The target is an Sm domain-containing protein from Methanomicrobia: MTDDKKEAEAGNENREEDGGKPRMPQFLPKLRGQQVMVRLNDGRPLTGRLIAYNAYEIVLESGPKTFLIFKHSIASIEVPKGILD

The starting binder is an antibody Fv, numbered sequentially along each chain: VH: EVQLQESGPSLVKPSQTLSLTCSVTGDSVTSNVWSWIRKFPGNKLEYMGYISSRGYLNYHPSLKSRISITRDTSKNQYYLQLNSVTTEDTATYYCARDFFMYWGQGTSVTVSS VL: DIVLTQSPATLSVTPGDSVSLSCRASQSIDDVLHWYQQKSHESPRLLIKYAKKLLSGIPSRFSGSGSGTDFTLSINSVETEDFGMYFCQQDYTNYFTFGGGTKLEIK

The predicted pose of the binder on its target:
Amino acid sequence: MTDDKKEAEAGNENREEDGGKPRMPQFLPKLRGQQVMVRLNDGRPLTGRLIAYNAYEIVLESGPKTFLIFKHSIASIEVPKGILD
Amino acid sequence: EVQLQESGPSLVKPSQTLSLTCSVTGDSVTSNVWSWIRKFPGNKLEYMGYISSRGYLNYHPSLKSRISITRDTSKNQYYLQLNSVTTEDTATYYCARDFFMYWGQGTSVTVSS
Amino acid sequence: DIVLTQSPATLSVTPGDSVSLSCRASQSIDDVLHWYQQKSHESPRLLIKYAKKLLSGIPSRFSGSGSGTDFTLSINSVETEDFGMYFCQQDYTNYFTFGGGTKLEIK
């Protein structure tokens, strides 16, 4: 029962959306190499260069340190002017 | 103003380690991202890996068991080592800065007995 | 890996012709597709970033279009200096890949 709903939802969205509907672009590829400010959910800012990411994490070089930051812990990212256009 | 120059052997025997040097002028190897790319006979380009300003390494998964990228800040150089080469590693090797914004001239390497 | 398939492999034209070069991605990469030119005995040169953004100093006869999986580099009225190899490249993921290239040659 639950497996059918799970498969139908995933399959239906993939089939119907791939061919015809606009998708929100992923913005992280445009931030690679850029100096950004990452604001964590607790309000802490981290400024640094975003050098890599995967589905769950980003890698930020901040000062002498390298941080692995989980995306779900990020509230916002302040980016360079024009980079999201 | 920024210049990248590859150097190293033009001939390497199978099973040996290929070692290449990229000499950088006009920028510091600790202040940017430095990449290696190769072009096979037949004009196919392959990204190999990079080293970041803080030493973060990214290697292409197909090469991860054989590749090493290092640097020497006193010489302002960064290096490629590729272990256990075969004739399929015959290529022109390029170093590049700022991901792929600026490329060196390339150096041709043949792997042959 | 994201496979980029370029077609045709070779395109033979006369100067003054207008041409289009195709790059197709194995999955959606949004607009994160870049175009390079490599002439004989030269290093690759970046022409276009993000499918459509022409770099400073690149002639306006070059343009790019597309998003998702299908991308096109167009050259309006080919000049003799344009002959060479053209590659597409994606950095949508951290494992960057290049297309197999299109050779633009004189007919």
């Amino acid at each position: 029962m639950t497996d059918d709903k799970k498969e139908a939802e995933a399959g239906n969205e993939n089939r119907e959306e791939d061919g015809g509907k606009p998708r929100m672009p992923q913005f992280l590829p445009k931030l690679r190499g850029q100096q950004v400010m990452v604001r964590l959910n607790d309000g802490r800012p981290l400024t640094g260069r975003l050098i890599a990411y995967n589905a769950y994490e980003i890698v930020l070089e901040s000062g002498p340190k390298t941080f692995l930051i989980f995306k779900h812990s990020i509230a916002s990212i302040e980016v360079p002017k024009g980079i999201l256009d | 103003e920024v210049q990248l120059q590859e150097s190293g052997p033009s001939l390497v025997k199978p099973s040996q380690t290929l070692s290449l040097t990229c000499s950088v002028t006009g920028d510091s190897v600790t202040s940017n991202v430095w990449s290696w790319i190769r072009k096979f006979p037949g004009n196919k380009l392959e990204y190999m890996g990079y080293i970041s300003s803080r030493g973060y390494l990214n290697y292409h998964p197909s090469l991860k068991s054989r590749i090493s990228i290092t640097r020497d800040t006193s010489k302002n150089q960064y290096y490629l080592q590729l272990n256990s080469v075969t004739t399929e590693d015959t290529a022109t090797y390029y170093c590049a800065r700022d991901f792929f914004m600026y490329w060196g001239q390339g150096t041709s390497v043949t792997v042959s007995s | 890996d994201i496979v980029l398939t370029q077609s045709p492999a070779t395109l033979s034209v006369t100067p003054g012709d207008s041409v289009s070069l195709s790059c197709r991605a194995s999955q959606s990469i949004d607009d994160v597709l870049h175009w390079y030119q490599q002439k004989s005995h030269e290093s690759p040169r970046l022409l276009i970033k993000y499918a459509k953004k022409l770099l400073s100093g690149i002639p306006s006869r070059f343009s790019g279009s597309g998003s998702g999986t299908d991308f096109t580099l167009s050259i309006n009225s080919v000049e003799t200096e344009d002959f060479g190899m053209y590659f597409c490249q994606q950095d949508y993921t951290n494992y960057f890949t290049f297309g197999g290239g299109t050779k633009l040659e004189i007919k």

The site spans the target's helical Pro29 and Lys30, strand residues including Arg49, Ile51, Ala52, Tyr53, Val59 and Glu61, and loop residues including Arg23, Gln26 and Arg32. Below, binder residues are marked heavy or light, and unmarked residues belong to the target. All structures and binding effects are predictions from computer-built interfaces, not measurements.

Heavy Ser52 rests against Ile51 and hydrogen-bonds to Glu61, while heavy Phe99 lies against Arg32. If you tried heavy S52Y and F99E, what would you anticipate? A large decline in predicted binding. The variant cannot be placed reliably on the target. Tyrosine may crowd the serine's space, though losing the phenylalanine ring could also matter.

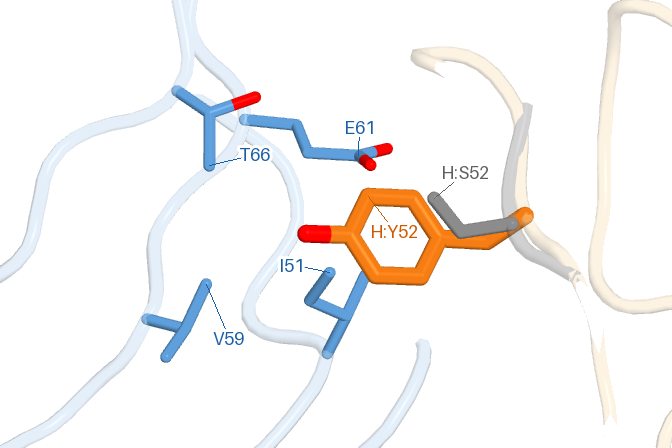
Heavy S52Y is laid onto the earlier pose near Ile51 and Glu61, with the old side chain gray, the new one orange and target residues blue. In every panel, a dashed line is a polar contact in that particular model; some don't hold up in repeat predictions, and the text doesn't count them.

Light Asp31 forms a salt bridge with Lys30. Light Asp91 forms one with Arg32, which also hydrogen-bonds to the backbones of light Asp91 and Thr93. Light D31E, D91N and T93Y: keep or toss? Toss; predicted binding worsens sharply. No dependable pose emerges, but removing a charge and adding bulk beside Arg32 are plausible causes.

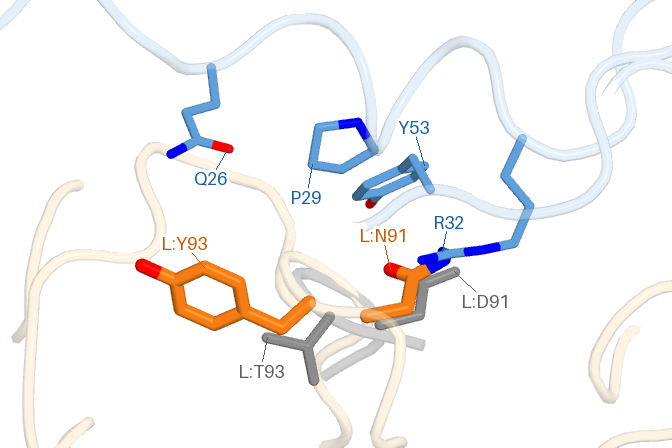
Light T93Y and D91N are overlaid on the earlier pose near Pro29, Arg32 and Tyr53.

Light Asp30 contacts Pro25 and the Gln26 backbone, light Tyr92 covers Gln26 and Pro29, and light Asn94 touches Ala52 and hydrogen-bonds to Arg32 and the Tyr53 backbone. With light D30R, Y92N and N94L, would binding get stronger? No, it is predicted to weaken greatly. The pose is uncertain. Reversing a charge near basic target residues, removing a ring and giving up polar contacts could each contribute.

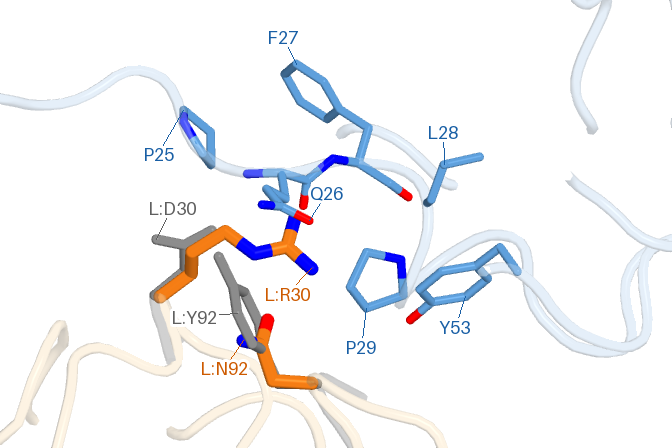
Light D30R and Y92N are overlaid on the earlier pose near Pro25, Gln26 and Pro29.

Heavy Ser53 hydrogen-bonds to Glu61, heavy Met101 has no lasting target contact, and light Asn94 bonds to Arg32. What would you expect from heavy S53A and M101D with light N94D? A decline in modelled binding. Without a trustworthy pose, the contacts cannot say which mutation is responsible.

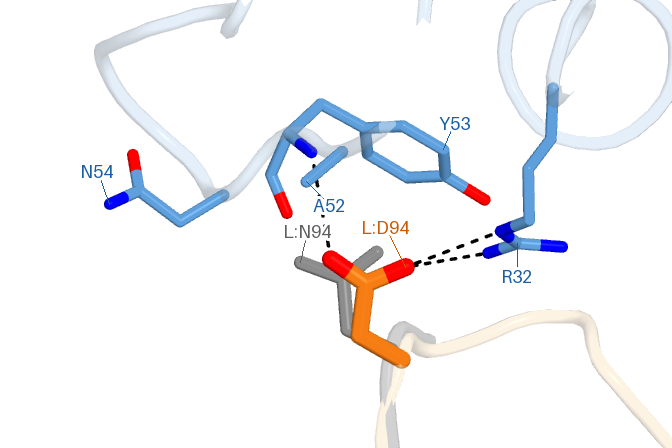
Light N94D is shown with Arg32, Ala52 and Tyr53.

Heavy Ser52 sits between Ile51 and Glu61, and light Phe96 leans on Arg32. Are heavy S52N and light F96W worth keeping? No; computed binding drops steeply. The variant finds no convincing pose. Both replacements are larger, so these positions may have little spare room.

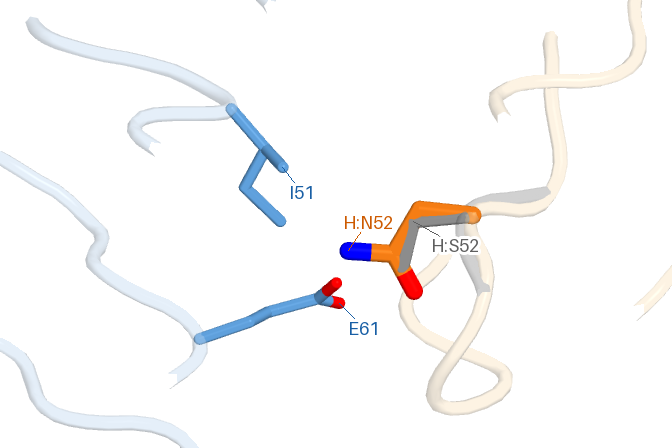
Heavy S52N is overlaid on the earlier pose beside Ile51 and Glu61.

Heavy Ser53, light Asp31 and light Phe96 engage Glu61, Lys30 and Arg32, respectively. Would heavy S53V with light D31Q and F96V strengthen binding? No, the prediction is much weaker. The pose is unresolved, but the chemistry suggests a cumulative cost, since a hydroxyl, a negative charge and a ring all go at once.

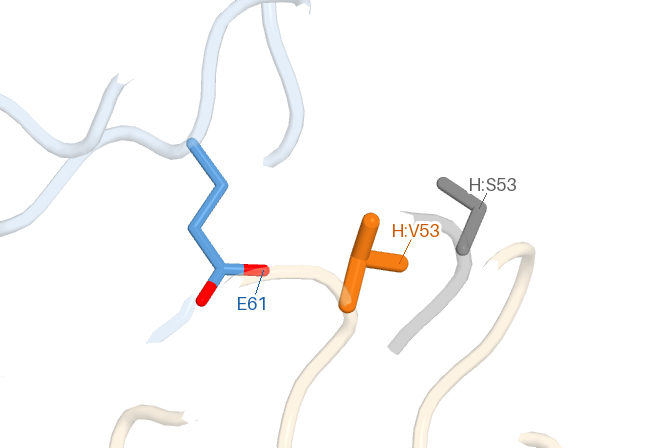
Heavy S53V is shown with Glu61.

Heavy Gly55 only grazes Glu61, while light Asp91 pairs with Arg32. What should heavy G55K and light D91F do? Lower predicted binding. No reliable pose shows lysine reaching Glu61. Phenylalanine cannot supply the aspartate's charge, and replacing glycine may strain the heavy loop.

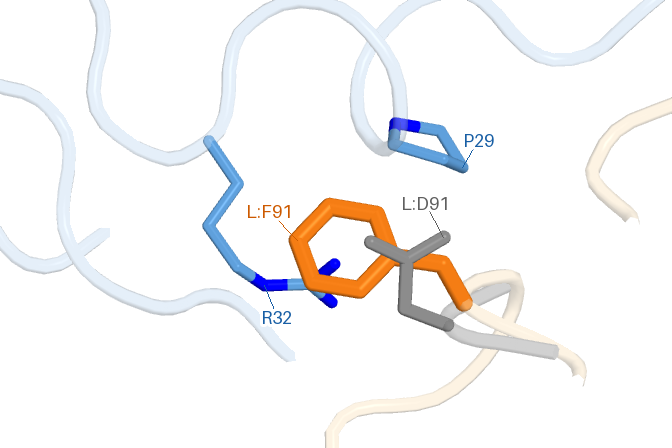
Light D91F is overlaid on the earlier pose near Pro29 and Arg32.

Heavy Tyr50 hydrogen-bonds to the Ile51 backbone, heavy Ser52 to Glu61, and light Tyr50 lies against Lys30. Heavy Y50N and S52G with light Y50F: keep or toss? Toss; modelled binding is far worse. The pose is again uncertain. Shrinking two heavy residues may leave Ile51 and Glu61 poorly supported.

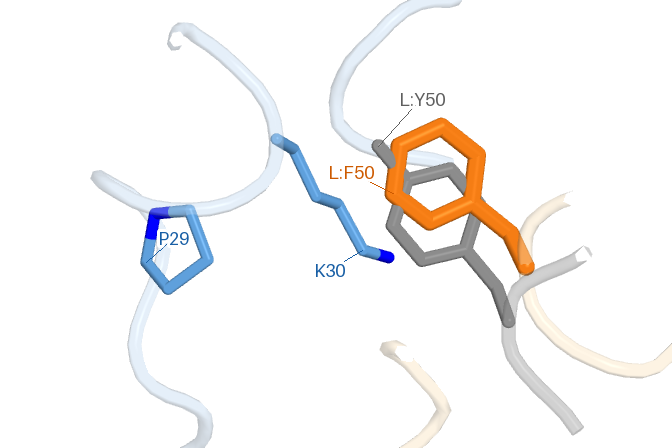
Light Y50F is shown with Pro29 and Lys30.

Heavy Asn32 makes no regular target contact, heavy Ser53 bonds to Glu61, and light Asn94 contacts Arg32, Ala52 and Tyr53. Would heavy N32D and S53A with light N94D bind more strongly? Yes, by prediction, and this variant becomes the incumbent. Heavy Asp32 forms a salt bridge with Arg49 and light Asp94 with Arg32, while heavy Ala53 only brushes Glu61 and heavy Tyr50 loses its hydrogen bond.

The new charge pairs probably outweigh the lost bonds. S53A and N94D also appeared in the weaker variant with heavy M101D, which suggests that N32D helps, M101D hurts, or both.

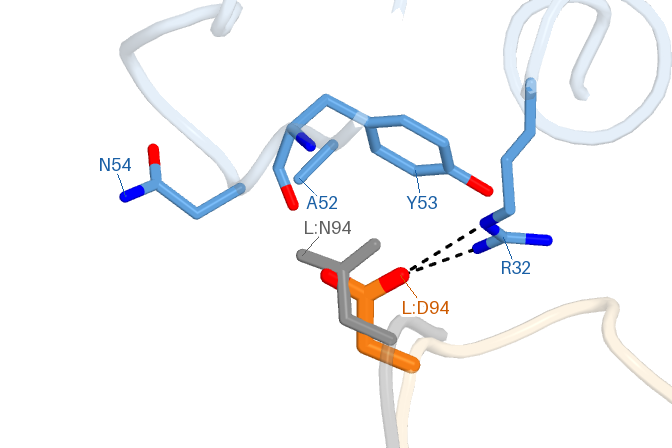
Light N94D is shown beside Arg32, Ala52 and Tyr53.

Heavy Tyr56 covers Ile51, Ala52 and Val59, and heavy Met101 makes no stable contact. Light Tyr92 covers Gln26 and Pro29 and now hydrogen-bonds to Arg23. What would you anticipate from heavy Y56F and M101S with light Y92F? An improvement in computed binding, and all three carry forward. Both rings keep their packing, the Arg23 bond disappears, and heavy Ser101 makes no steady contact. Phenylalanine may suit these largely nonpolar surfaces, but the contacts do not explain the gain.

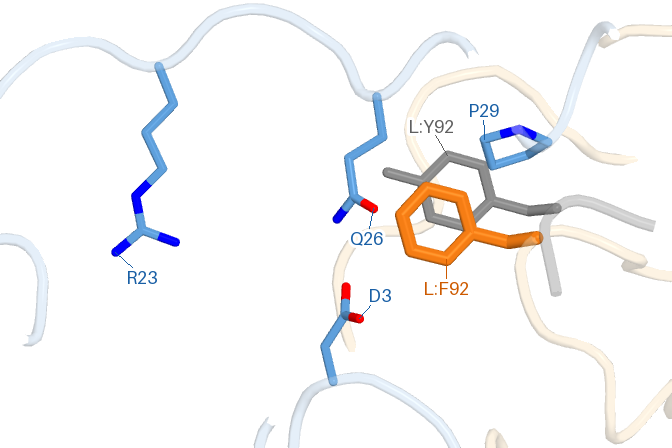
Light Y92F is shown with Arg23, Gln26 and Pro29.

Heavy Tyr50 now rests on Ile51, light Tyr50 on Lys30, and light Phe92 on Gln26 and Pro29. Heavy Y50H with light Y50H and F92Q: keep or toss? Toss; predicted binding falls a long way. Heavy His50 loses hold of Ile51, light His50 merely skims Lys30 and Ile83, and light Gln92 keeps Pro29 but loses Gln26. Heavy Phe99's contact with Gly33 and light Asp94's salt bridge also vanish. Thinner packing across both chains is the likely cause.

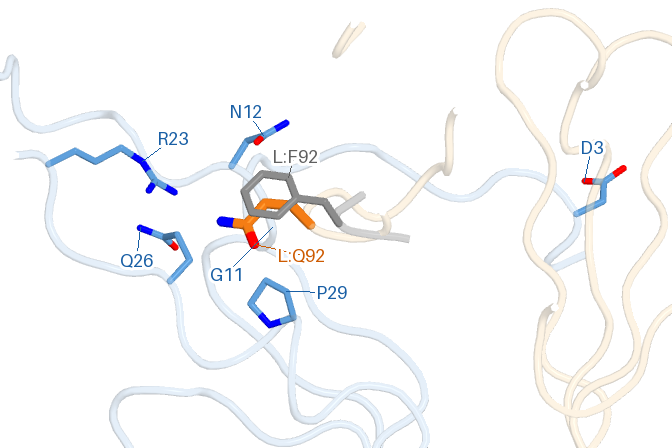
Light F92Q is shown with Arg23, Gln26 and Pro29.

Light Tyr50 lies against Lys30, and light Lys53 hydrogen-bonds to the Gly82 backbone. Would light Y50Q and K53Y strengthen binding? No, it is expected to weaken instead. The pose shifts, with light Gln50 only grazing Lys30 and Ile83, and light Tyr53 grazing Asp85. Two contacts seem to be given up with little in return.

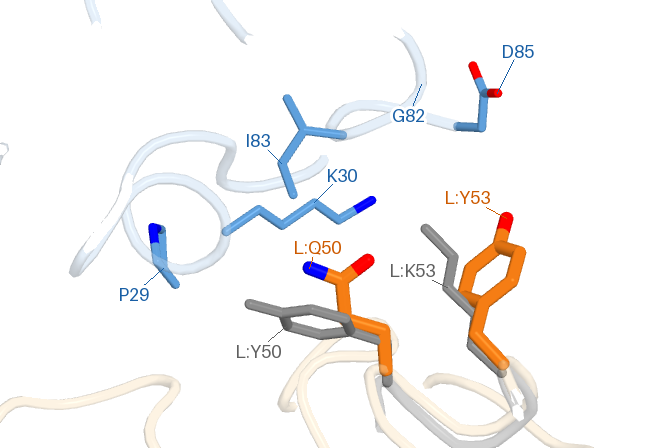
Light Y50Q and K53Y are shown with Lys30, Gly82, Ile83 and Asp85.

Light Tyr50 still rests on Lys30, while light Tyr95 has no consistent target contact. What would light Y50D and Y95L bring? Better predicted binding, making this the incumbent. Light Asp50 makes only faint contact with Lys30, but light Val32 now presses against that lysine. Light Asp94's salt bridge and light Phe92's backbone bond to Tyr53 are lost. Negative charge near Lys30 may help, though the contacts give no clear explanation and leucine's share is unknown.

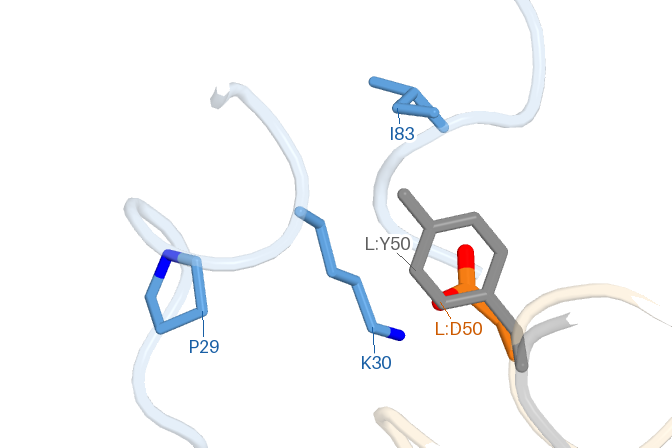
Light Y50D is shown with Pro29, Lys30 and Ile83.

Heavy Ser52 and the backbone of heavy Arg54 both hydrogen-bond to Glu61, and the arginine also lies against Glu61 and Pro64. Should heavy S52D and R54T be kept? No; modelled binding is much worse. No credible pose results. Adding an acid and removing a base beside Glu61 probably creates repulsion.

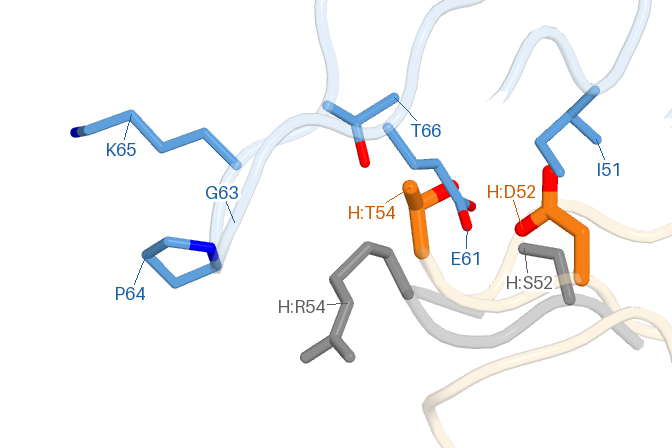
Heavy R54T and S52D are overlaid on the earlier pose near Ile51, Glu61 and Pro64.

Light Asp91 now holds Arg32 through its backbone, and light Phe96 leans on the same arginine. Would light D91E and F96Y make binding stronger? No, it is computed to be far weaker. Both contacts persist, light Tyr96 adds a hydrogen bond to Arg32, and heavy Tyr50 regains its bond to Ile51, but light Val32 loses Lys30. These changes hardly explain so large a drop; the bigger side chains may fit poorly around Arg32.

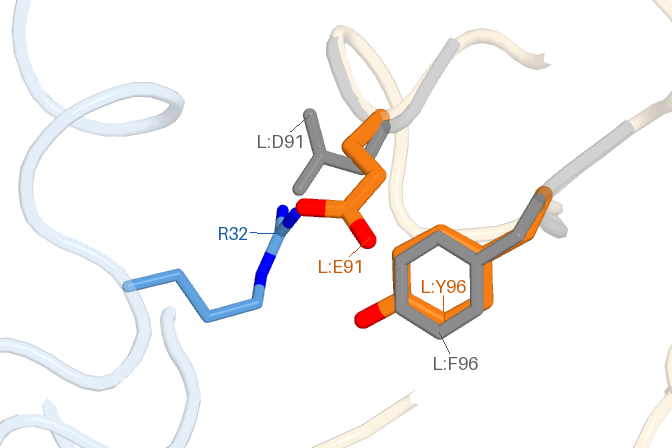
Light D91E and F96Y are shown with Arg32.

Heavy Tyr50 rests on Ile51, while light Asp50 just brushes Lys30. What would you anticipate from heavy Y50H and light D50E? A decline in predicted binding. Light Glu50 reaches far enough to lie against Lys30, but heavy His50 again loses Ile51. That loss is the likelier cause, although neither mutation is tested alone.

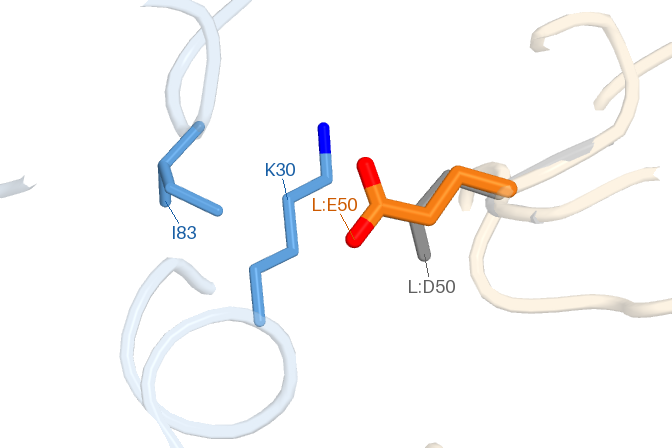
Light D50E is shown with Lys30 and Ile83.

The best design overall carries heavy N32D, S53A, Y56F and M101S with light Y50D, Y92F, N94D and Y95L. It is predicted to bind far better than the start, with a confidently modelled interface: VH: EVQLQESGPSLVKPSQTLSLTCSVTGDSVTSDVWSWIRKFPGNKLEYMGYISARGFLNYHPSLKSRISITRDTSKNQYYLQLNSVTTEDTATYYCARDFFSYWGQGTSVTVSS VL: DIVLTQSPATLSVTPGDSVSLSCRASQSIDDVLHWYQQKSHESPRLLIKDAKKLLSGIPSRFSGSGSGTDFTLSINSVETEDFGMYFCQQDFTDLFTFGGGTKLEIK

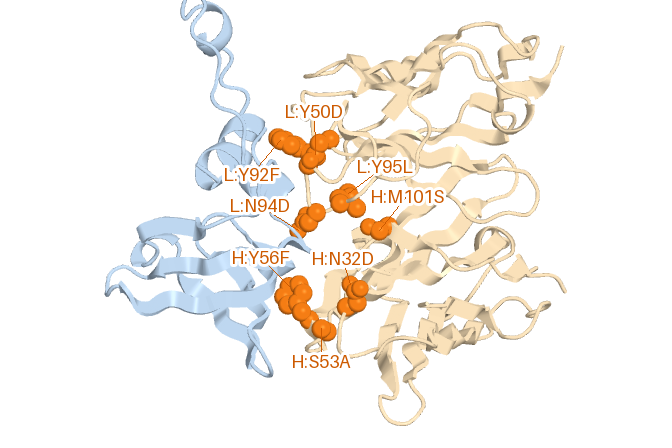
The final complex shows the target in pale blue, the binder in pale orange and side chains that differ from the start as orange spheres.

The predictions favor acids facing this target's basic residues: heavy Asp32 and Asp98 at Arg49, light Asp30 at Arg23, and light Asp31 at Lys30. They favor aromatic rings for packing, with heavy Tyr50 and Phe56 around Ile51, light Phe92 over Gln26 and Pro29, and heavy Phe99 and light Phe96 against Arg32. Glu61 appears best served by a small hydroxyl at heavy 52 alongside heavy Arg54. Light Val32 adds nonpolar contact with Pro29 and Lys30, and light Lys53 bonds to the Gly82 backbone.

Because mutations always come in groups, the warnings are inferences. The predictions argue against replacing heavy Ser52 or Tyr50, adding negative charge beside Glu61, trading light Phe92 for a polar residue, or altering light Asp91 and Phe96 around Arg32, even when the change offers an extra hydrogen bond.